User: The target is cobalt-precorrin-5A hydrolase from Burkholderiaceae: MSTWVIGIGCRRGVSVEQIHAAVSAALGTRPLASTRALASIDSKKDETALLEFAARHGLPLQFFSKQRIAQVETNVSERVQALLGIDGVCEPCALLASRNGRIIVPKRVTDGVTVAIAEDDLR

The starting design is a 67-residue minibinder: MEDEQKALYENFDFFKENSKKMSLEVIKAFIVYLERVAKNFPIPSMSKKERKEFLKRLRKLVKKIFQ

This is the structural model for those sequences.
Amino acid sequence: MSTWVIGIGCRRGVSVEQIHAAVSAALGTRPLASTRALASIDSKKDETALLEFAARHGLPLQFFSKQRIAQVETNVSERVQALLGIDGVCEPCALLASRNGRIIVPKRVTDGVTVAIAEDDLR
Amino acid sequence: MEDEQKALYENFDFFKENSKKMSLEVIKAFIVYLERVAKNFPIPSMSKKERKEFLKRLRKLVKKIFQ
Repeated sequence: MSTWVIGIGCRRGVSVEQIHAAVSAALGTRPLASTRALASIDSKKDETALLEFAARHGLPLQFFSKQRIAQVETNVSERVQALLGIDGVCEPCALLASRNGRIIVPKRVTDGVTVAIAEDDLR
Repeated sequence: MEDEQKALYENFDFFKENSKKMSLEVIKAFIVYLERVAKNFPIPSMSKKERKEFLKRLRKLVKKIFQ
């Protein structure tokens, strides 16, 4: 029984439809229903599109501090991308929420939304 | 690693502590989110009693916010 966690970053004011499209693209044929949790940076706790997306699908949201995200060892180019791009929080958030710590869909960017997926295989 | 129940309680506490600073749009989105996850998503670590208690706490908070 495979489950995963989805790490999400987004610009302020994105629509719930933009989040849905980005998540769907990253999932491909993987069912959203097998998702255990959505994860993002704690500055997004008041982003209504993210709250709406989670509510529509009954998905728990996990939020992580900037400090915890920065402590996750990630590819150096991803840290540089976070400094230079939209944001680089989706992979570290997915890893922090994951119980196995393995990325299965690396960062994808779609219309102001970033998504990564980490495997969440229970022992 | 954090679990879904711990995250739900942390999100509730954040909402409670910050609701006075939130716009109505954000308040409504948070209420719907907290209610939907507590009612509709099975959280394996959360008992039926804990769900009822959480929803009762949420209802009390909502009444306080809108009184």

Where does it sit?

Reply: Its first two helices cover a target helix bearing Thr48, Leu51 and Ala55, the strand from Leu61 to Phe63, and nearby loops. All structures and binding outcomes here are computed, and none has been tested experimentally.

User: Taking the best design so far as the baseline at each step, will the target be bound less tightly after F14Y?

Reply: No, it is predicted to be bound far more tightly, and F14Y is kept. In helix 1, both rings lie against target Lys45, and tyrosine's hydroxyl may suit that polar loop. Binder Arg36 also gains a hydrogen bond to the target's Ala55 backbone.

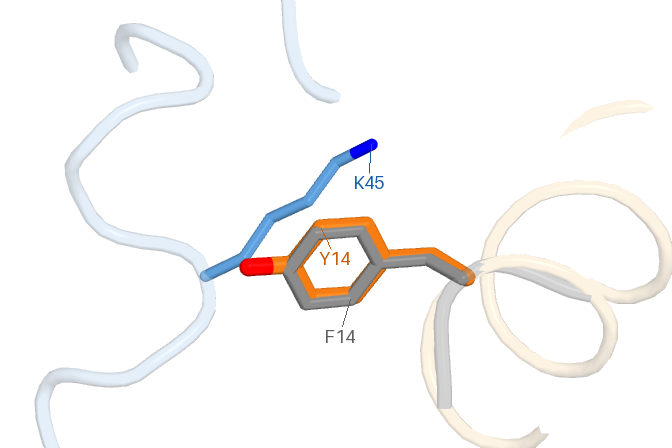
F14Y beside target Lys45, with the old side chain gray, the new one orange and the target's residues blue. These views use one predicted model apiece and draw its polar contacts as dashes; some don't hold up in repeat predictions, and the text doesn't count them.

User: Does the N11L variant lose affinity?

Reply: Yes, predicted affinity falls sharply, so Asn11 stays. This helix 1 residue hydrogen-bonds to the backbone of target Leu61. Leucine touches target Lys45 and Phe63 but cannot make that bond, which probably anchors the binder to the strand.

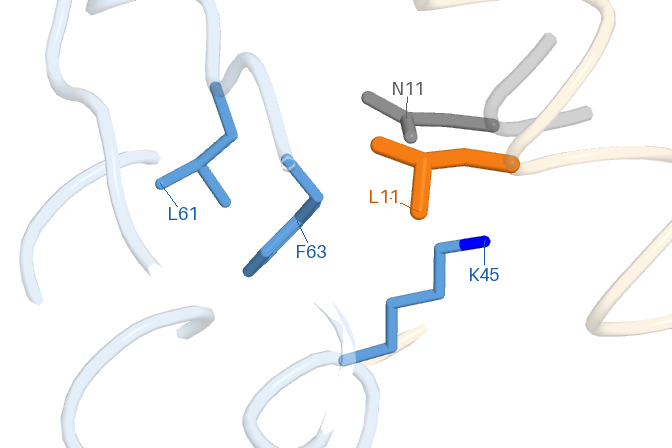
N11L with target Lys45, Leu61 and Phe63.

User: Evaluate F30Q, N40S and F41P together against the baseline.

Reply: The variant probably matches the baseline and is not adopted. In helix 2, Gln30 still meets target Leu51 and adds a hydrogen bond to the Lys45 backbone. In the following loop, Ser40 grazes target Gly58, while Pro41 gives up phenylalanine's contacts with target Arg36 and Pro60. Gains and losses may cancel.

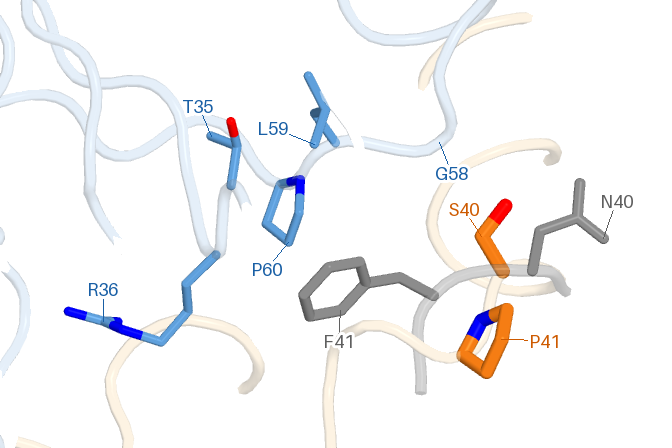
F41P and N40S near target Arg36, Gly58 and Pro60.

User: Imagine a version differing from the baseline only by N11Y. How would its affinity compare?

Reply: Much lower affinity is expected, so the baseline stands. Tyrosine reaches more target residues, but its hydrogen bond goes to the backbone of Lys45 instead of Leu61, and binder Ala7 leaves target Gln62. Extra bulk apparently cannot replace the bond to the strand.

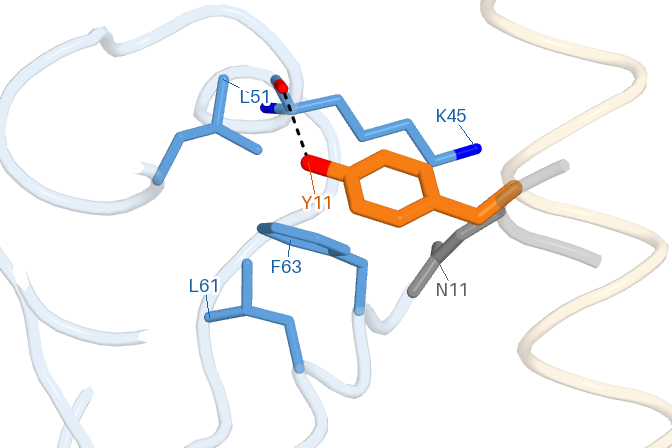
N11Y among target Lys45, Leu51, Leu61 and Phe63.

User: How does E4H look for binding?

Reply: Very poor: predicted binding deteriorates greatly, and the edit is dropped. Glu4, in helix 1, forms salt bridges with target Arg36 and Arg99. The variant cannot be placed reliably, so a bad fit between histidine and those arginines is only an inference.

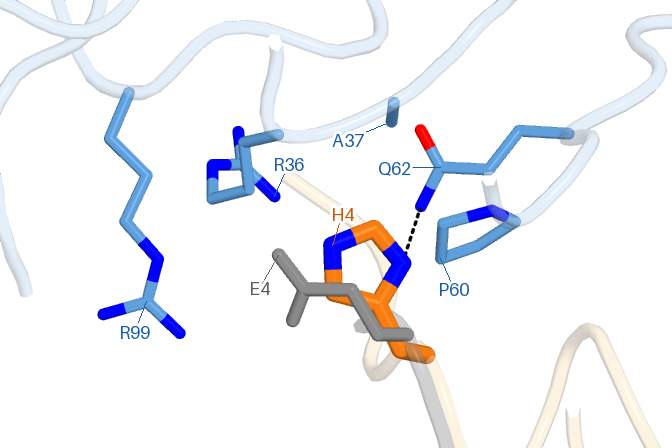
E4H near target Arg36, Pro60 and Arg99.

User: If the E25K variant were made, would it lose grip?

Reply: No, its modelled grip tightens, and E25K joins the baseline. Both side chains rest on target Thr48 from helix 2, so contacts alone do not explain the gain. A positive charge may be more welcome near target Glu52.

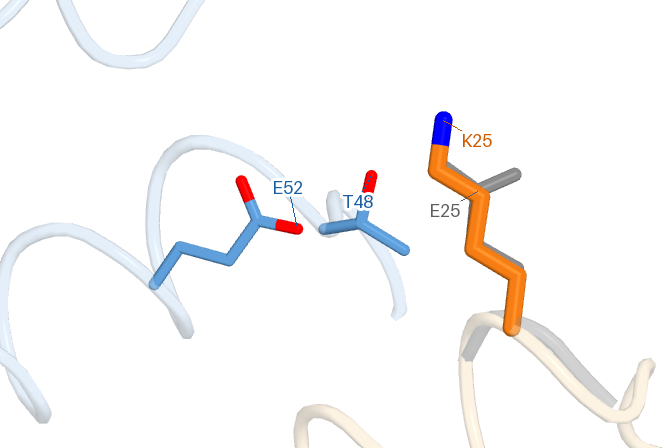
E25K with target Thr48 and Glu52.

User: Will the target be bound less tightly after the binder edit R36M?

Reply: No, about equally tightly in the prediction, and arginine stays. Methionine preserves this helix 2 position's packing against target Ala55 without the backbone hydrogen bond, suggesting that the bond adds little.

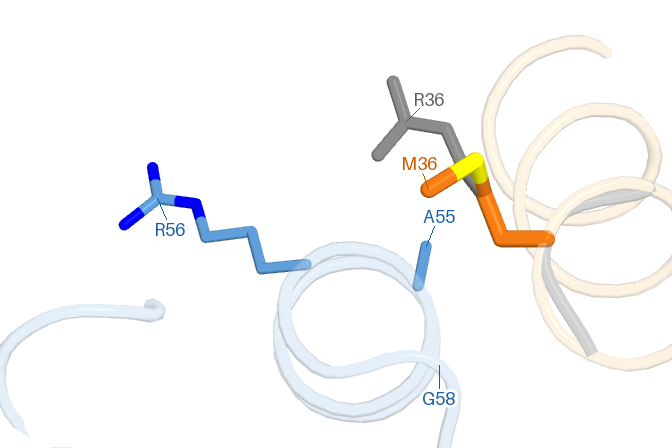
R36M beside target Ala55, Arg56 and Gly58.

User: Does F41W cost affinity?

Reply: Yes, computed affinity is lost, so Phe41 remains. This loop residue lies against target Arg36 and Pro60, whereas tryptophan covers Gly58, Leu59 and Pro60. Binder Val32 loses its contact with target Ala55, and binder Arg36 its hydrogen bond there, so the larger ring may nudge helix 2.

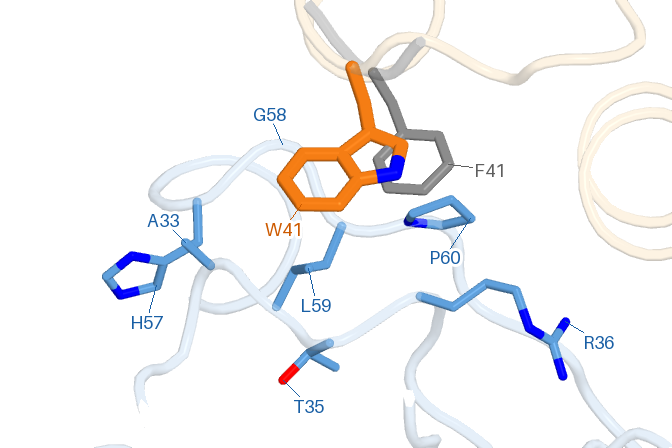
F41W near target Arg36, Gly58, Leu59 and Pro60.

User: Evaluate the combination of M1Q, Y14N and Y33R.

Reply: It probably underperforms the baseline by a wide margin and is set aside. Binder Met1 only brushes target Arg99, but Tyr14 rests on target Lys45, and Tyr33, in helix 2, covers target Leu51, Ala54, Pro60 and Leu61. No dependable pose emerges for the variant. Losing the rings is a plausible cause, though no edit is isolated.

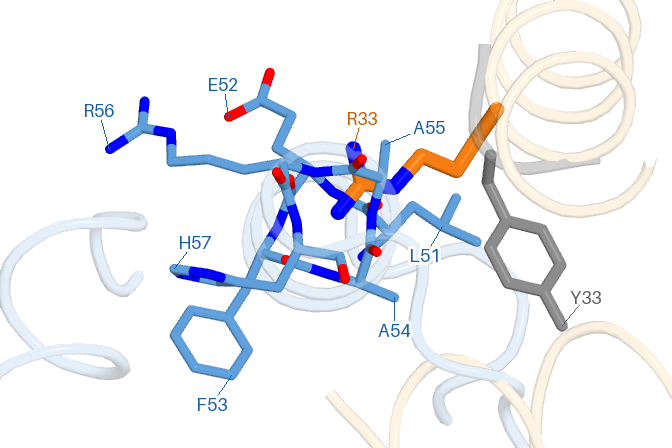
Y33R, with the variant laid onto the earlier design's pose, near target Leu51, Ala54 and Ala55.

User: Suppose only A29Y is changed. How would affinity compare?

Reply: It is predicted to be far lower, so Ala29 stays. This small helix 2 residue fits against target Thr48 and Leu51. Tyrosine keeps those contacts and hydrogen-bonds to target Glu52, but binder Tyr33 loses Leu51, which suggests crowding between the helices.

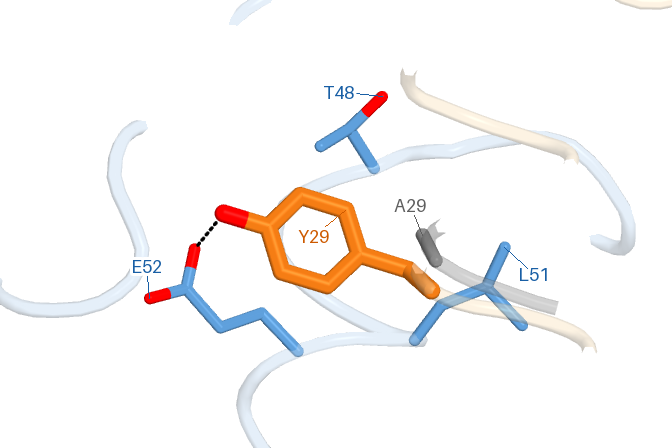
A29Y with target Thr48, Leu51 and Glu52.

User: How do Y14Q, Y33S and F41S look together?

Reply: Very poor: modelled binding deteriorates sharply, and none is kept. Polar side chains replace the rings that meet target Lys45, the patch around Leu51, and Pro60. The variant has no trustworthy placement, and the loss cannot be assigned to any one edit.

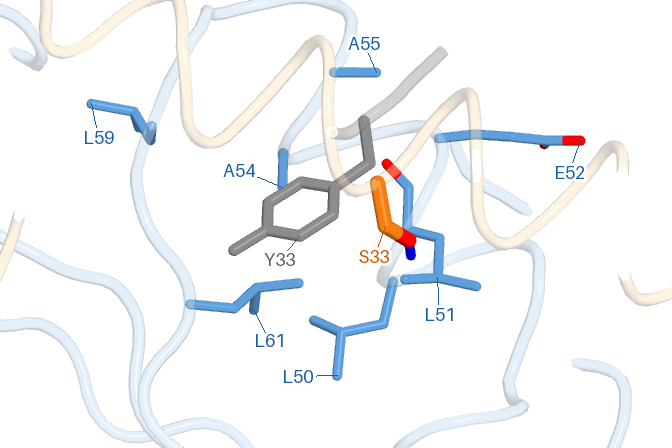
Y33S, with the variant laid onto the earlier design's pose, near target Leu51, Ala54 and Leu61.

User: Would the binder lose grip with R36T?

Reply: Yes, its predicted grip loosens greatly, so arginine remains. Threonine touches target Ala55 and lacks the backbone hydrogen bond, but so does the tolerated methionine. The difference may be that a short, beta-branched side chain suits a helix less well.

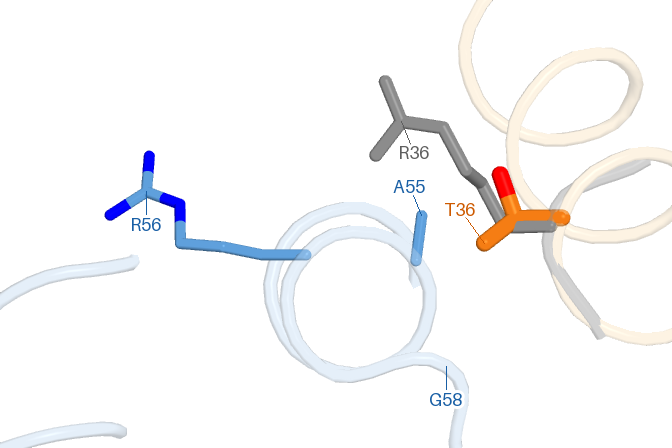
R36T beside target Ala55, Arg56 and Gly58.

User: Will the target be held less tightly after E4K?

Reply: Yes, far less tightly by prediction, and the edit is discarded. The variant's pose is uncertain, but lysine would put a positive charge where glutamate pairs with target Arg36 and Arg99, so repulsion is likely.

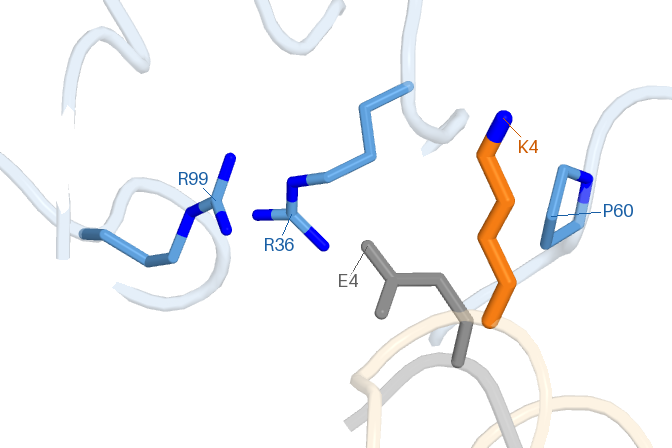
E4K near target Arg36, Pro60 and Arg99.

User: Does the F30Y variant lose affinity?

Reply: No, it gains predicted affinity and becomes the baseline. The ring stays on target Leu51, and tyrosine now also touches Lys45 and hydrogen-bonds to its backbone. The hydroxyl seems to add a polar anchor while preserving the hydrophobic contact.

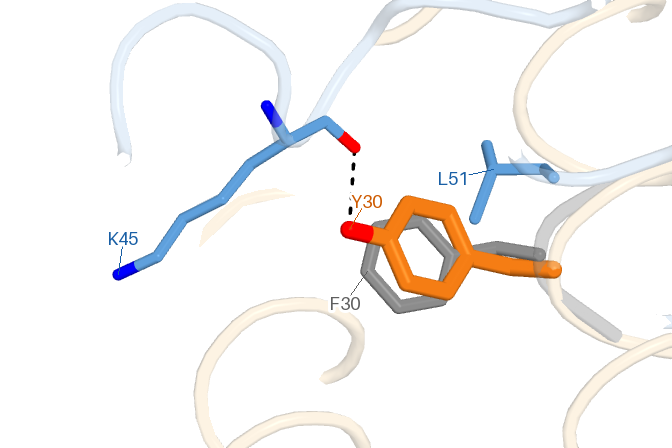
F30Y with target Lys45 and Leu51.

User: Evaluate N40S alone against the baseline.

Reply: It probably underperforms, so Asn40 stays. Neither residue makes a lasting target contact from this loop. Binder Val37 loses target Gly58 while binder Asn11 regains target Phe63, which leaves the decline without a clear explanation.

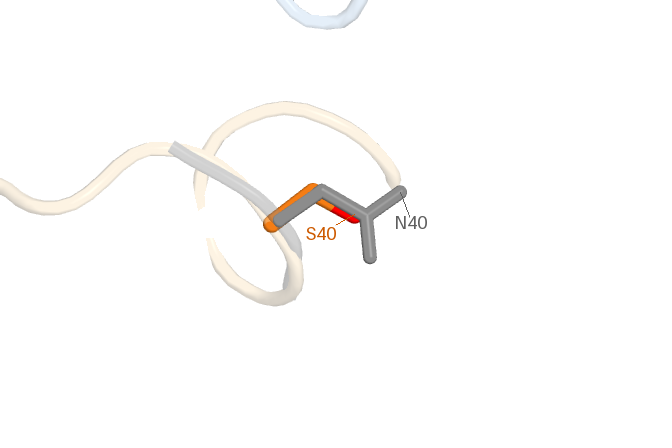
N40S, with no target residue close enough to draw.

User: Imagine the baseline with just Y30L. How would its affinity compare?

Reply: Much lower affinity is expected, and Tyr30 is retained. Leucine has neither the ring that lies on target Leu51 nor a hydroxyl for the Lys45 backbone, and the variant finds no convincing pose. Hydrophobicity alone appears insufficient here.

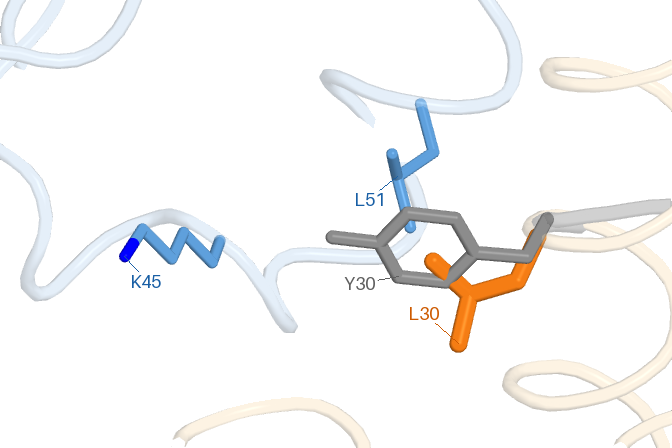
Y30L with target Lys45 and Leu51.

User: How does Y33S look by itself?

Reply: Poor: computed binding deteriorates, so Tyr33 stays. Tyrosine spans target Leu51, Ala54, Ala55, Pro60 and Leu61 and hydrogen-bonds to the Leu61 backbone. Serine reaches only Ala55 and seems too short to bridge the target's helix and strand.

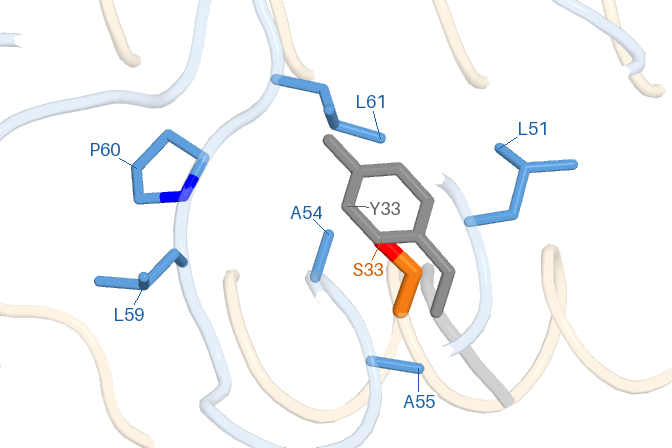
Y33S among target Leu51, Ala54, Ala55, Pro60 and Leu61.

User: If the E4A variant were made, would its grip loosen?

Reply: No, its predicted grip stays about the same, and the baseline keeps Glu4. Alanine loses the salt bridges to target Arg36 and Arg99 and only skims Pro60. The bridges thus look dispensable in this baseline, and the histidine and lysine results may reflect unsuitable shape or charge.

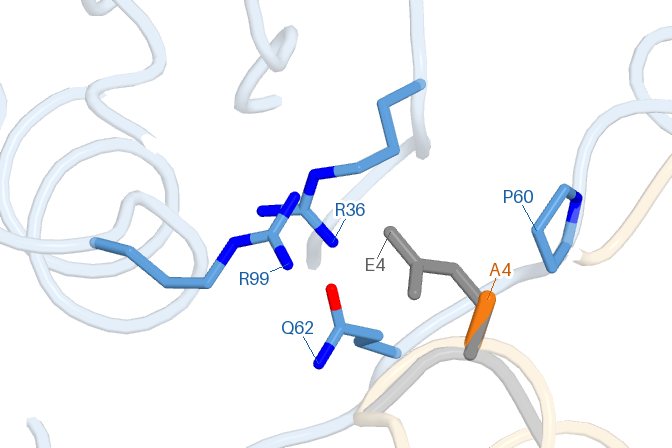
E4A near target Arg36, Pro60, Gln62 and Arg99.

User: Will the target be bound less tightly after E2D, P42K and R59K?

Reply: No, it is predicted to be bound more tightly, and all three are kept. Where the loop's Pro42 has no stable contact, Lys42 hydrogen-bonds to the backbones of target Ala33 and Thr35 and lies against Leu59. Binder Asp2, like Glu2, hardly reaches target Arg99, and binder position 59, in helix 3, stays off the interface. Lys42 is the likeliest contributor, but this step does not isolate it.

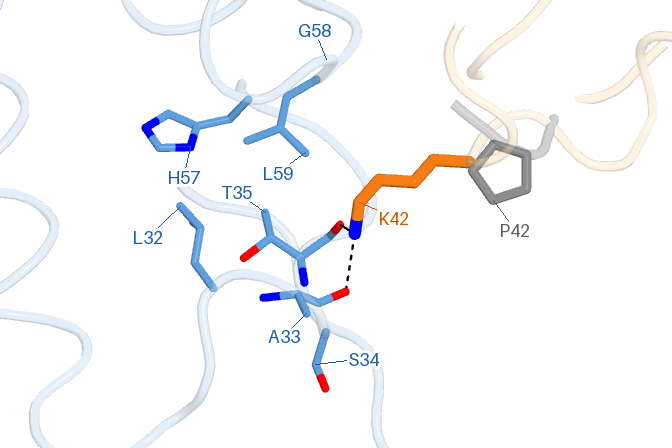
P42K near target Ala33, Thr35 and Leu59.

User: Which design is best overall?

Reply: The one carrying E2D, F14Y, E25K, F30Y, P42K and R59K, which is predicted to bind far better than the start. Its interface is modelled with confidence and includes a hydrogen bond from binder Tyr14 to target Asp46.

Its sequence is: MDDEQKALYENFDYFKENSKKMSLKVIKAYIVYLERVAKNFKIPSMSKKERKEFLKRLKKLVKKIFQ

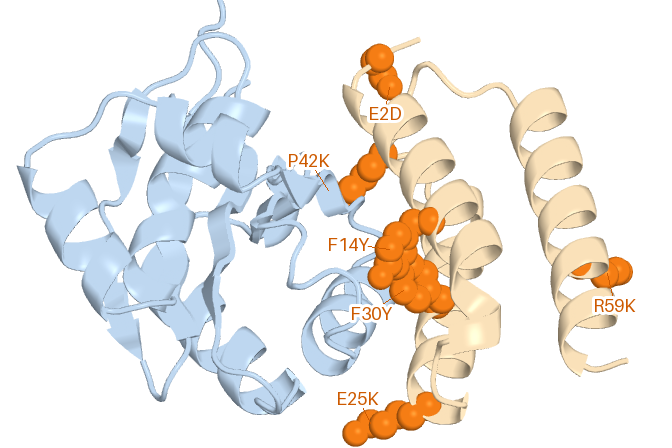
The final complex, with the target pale blue, the binder pale orange and side chains that differ from the start as orange spheres.

User: What does this target want from a binder?

Reply: The predictions favor aromatic packing around target Leu51, combined with hydrogen bonds to the target's backbone. On the binder, that means Tyr30 and Tyr33 over that patch, a compact Asn11 bonded to the strand, and Tyr14 against the polar loop. They also favor a small residue at 29, lysine over glutamate at 25, a long side chain such as arginine or methionine at 36, asparagine over serine at 40 and, less certainly, lysine at 42. Position 4 accepts glutamate or alanine.

They disfavor histidine or lysine at 4, leucine or tyrosine at 11, tyrosine at 29, leucine at 30, serine at 33, threonine at 36 and tryptophan at 41. Added contacts look most useful when they leave the existing packing and the bonds to the strand in place.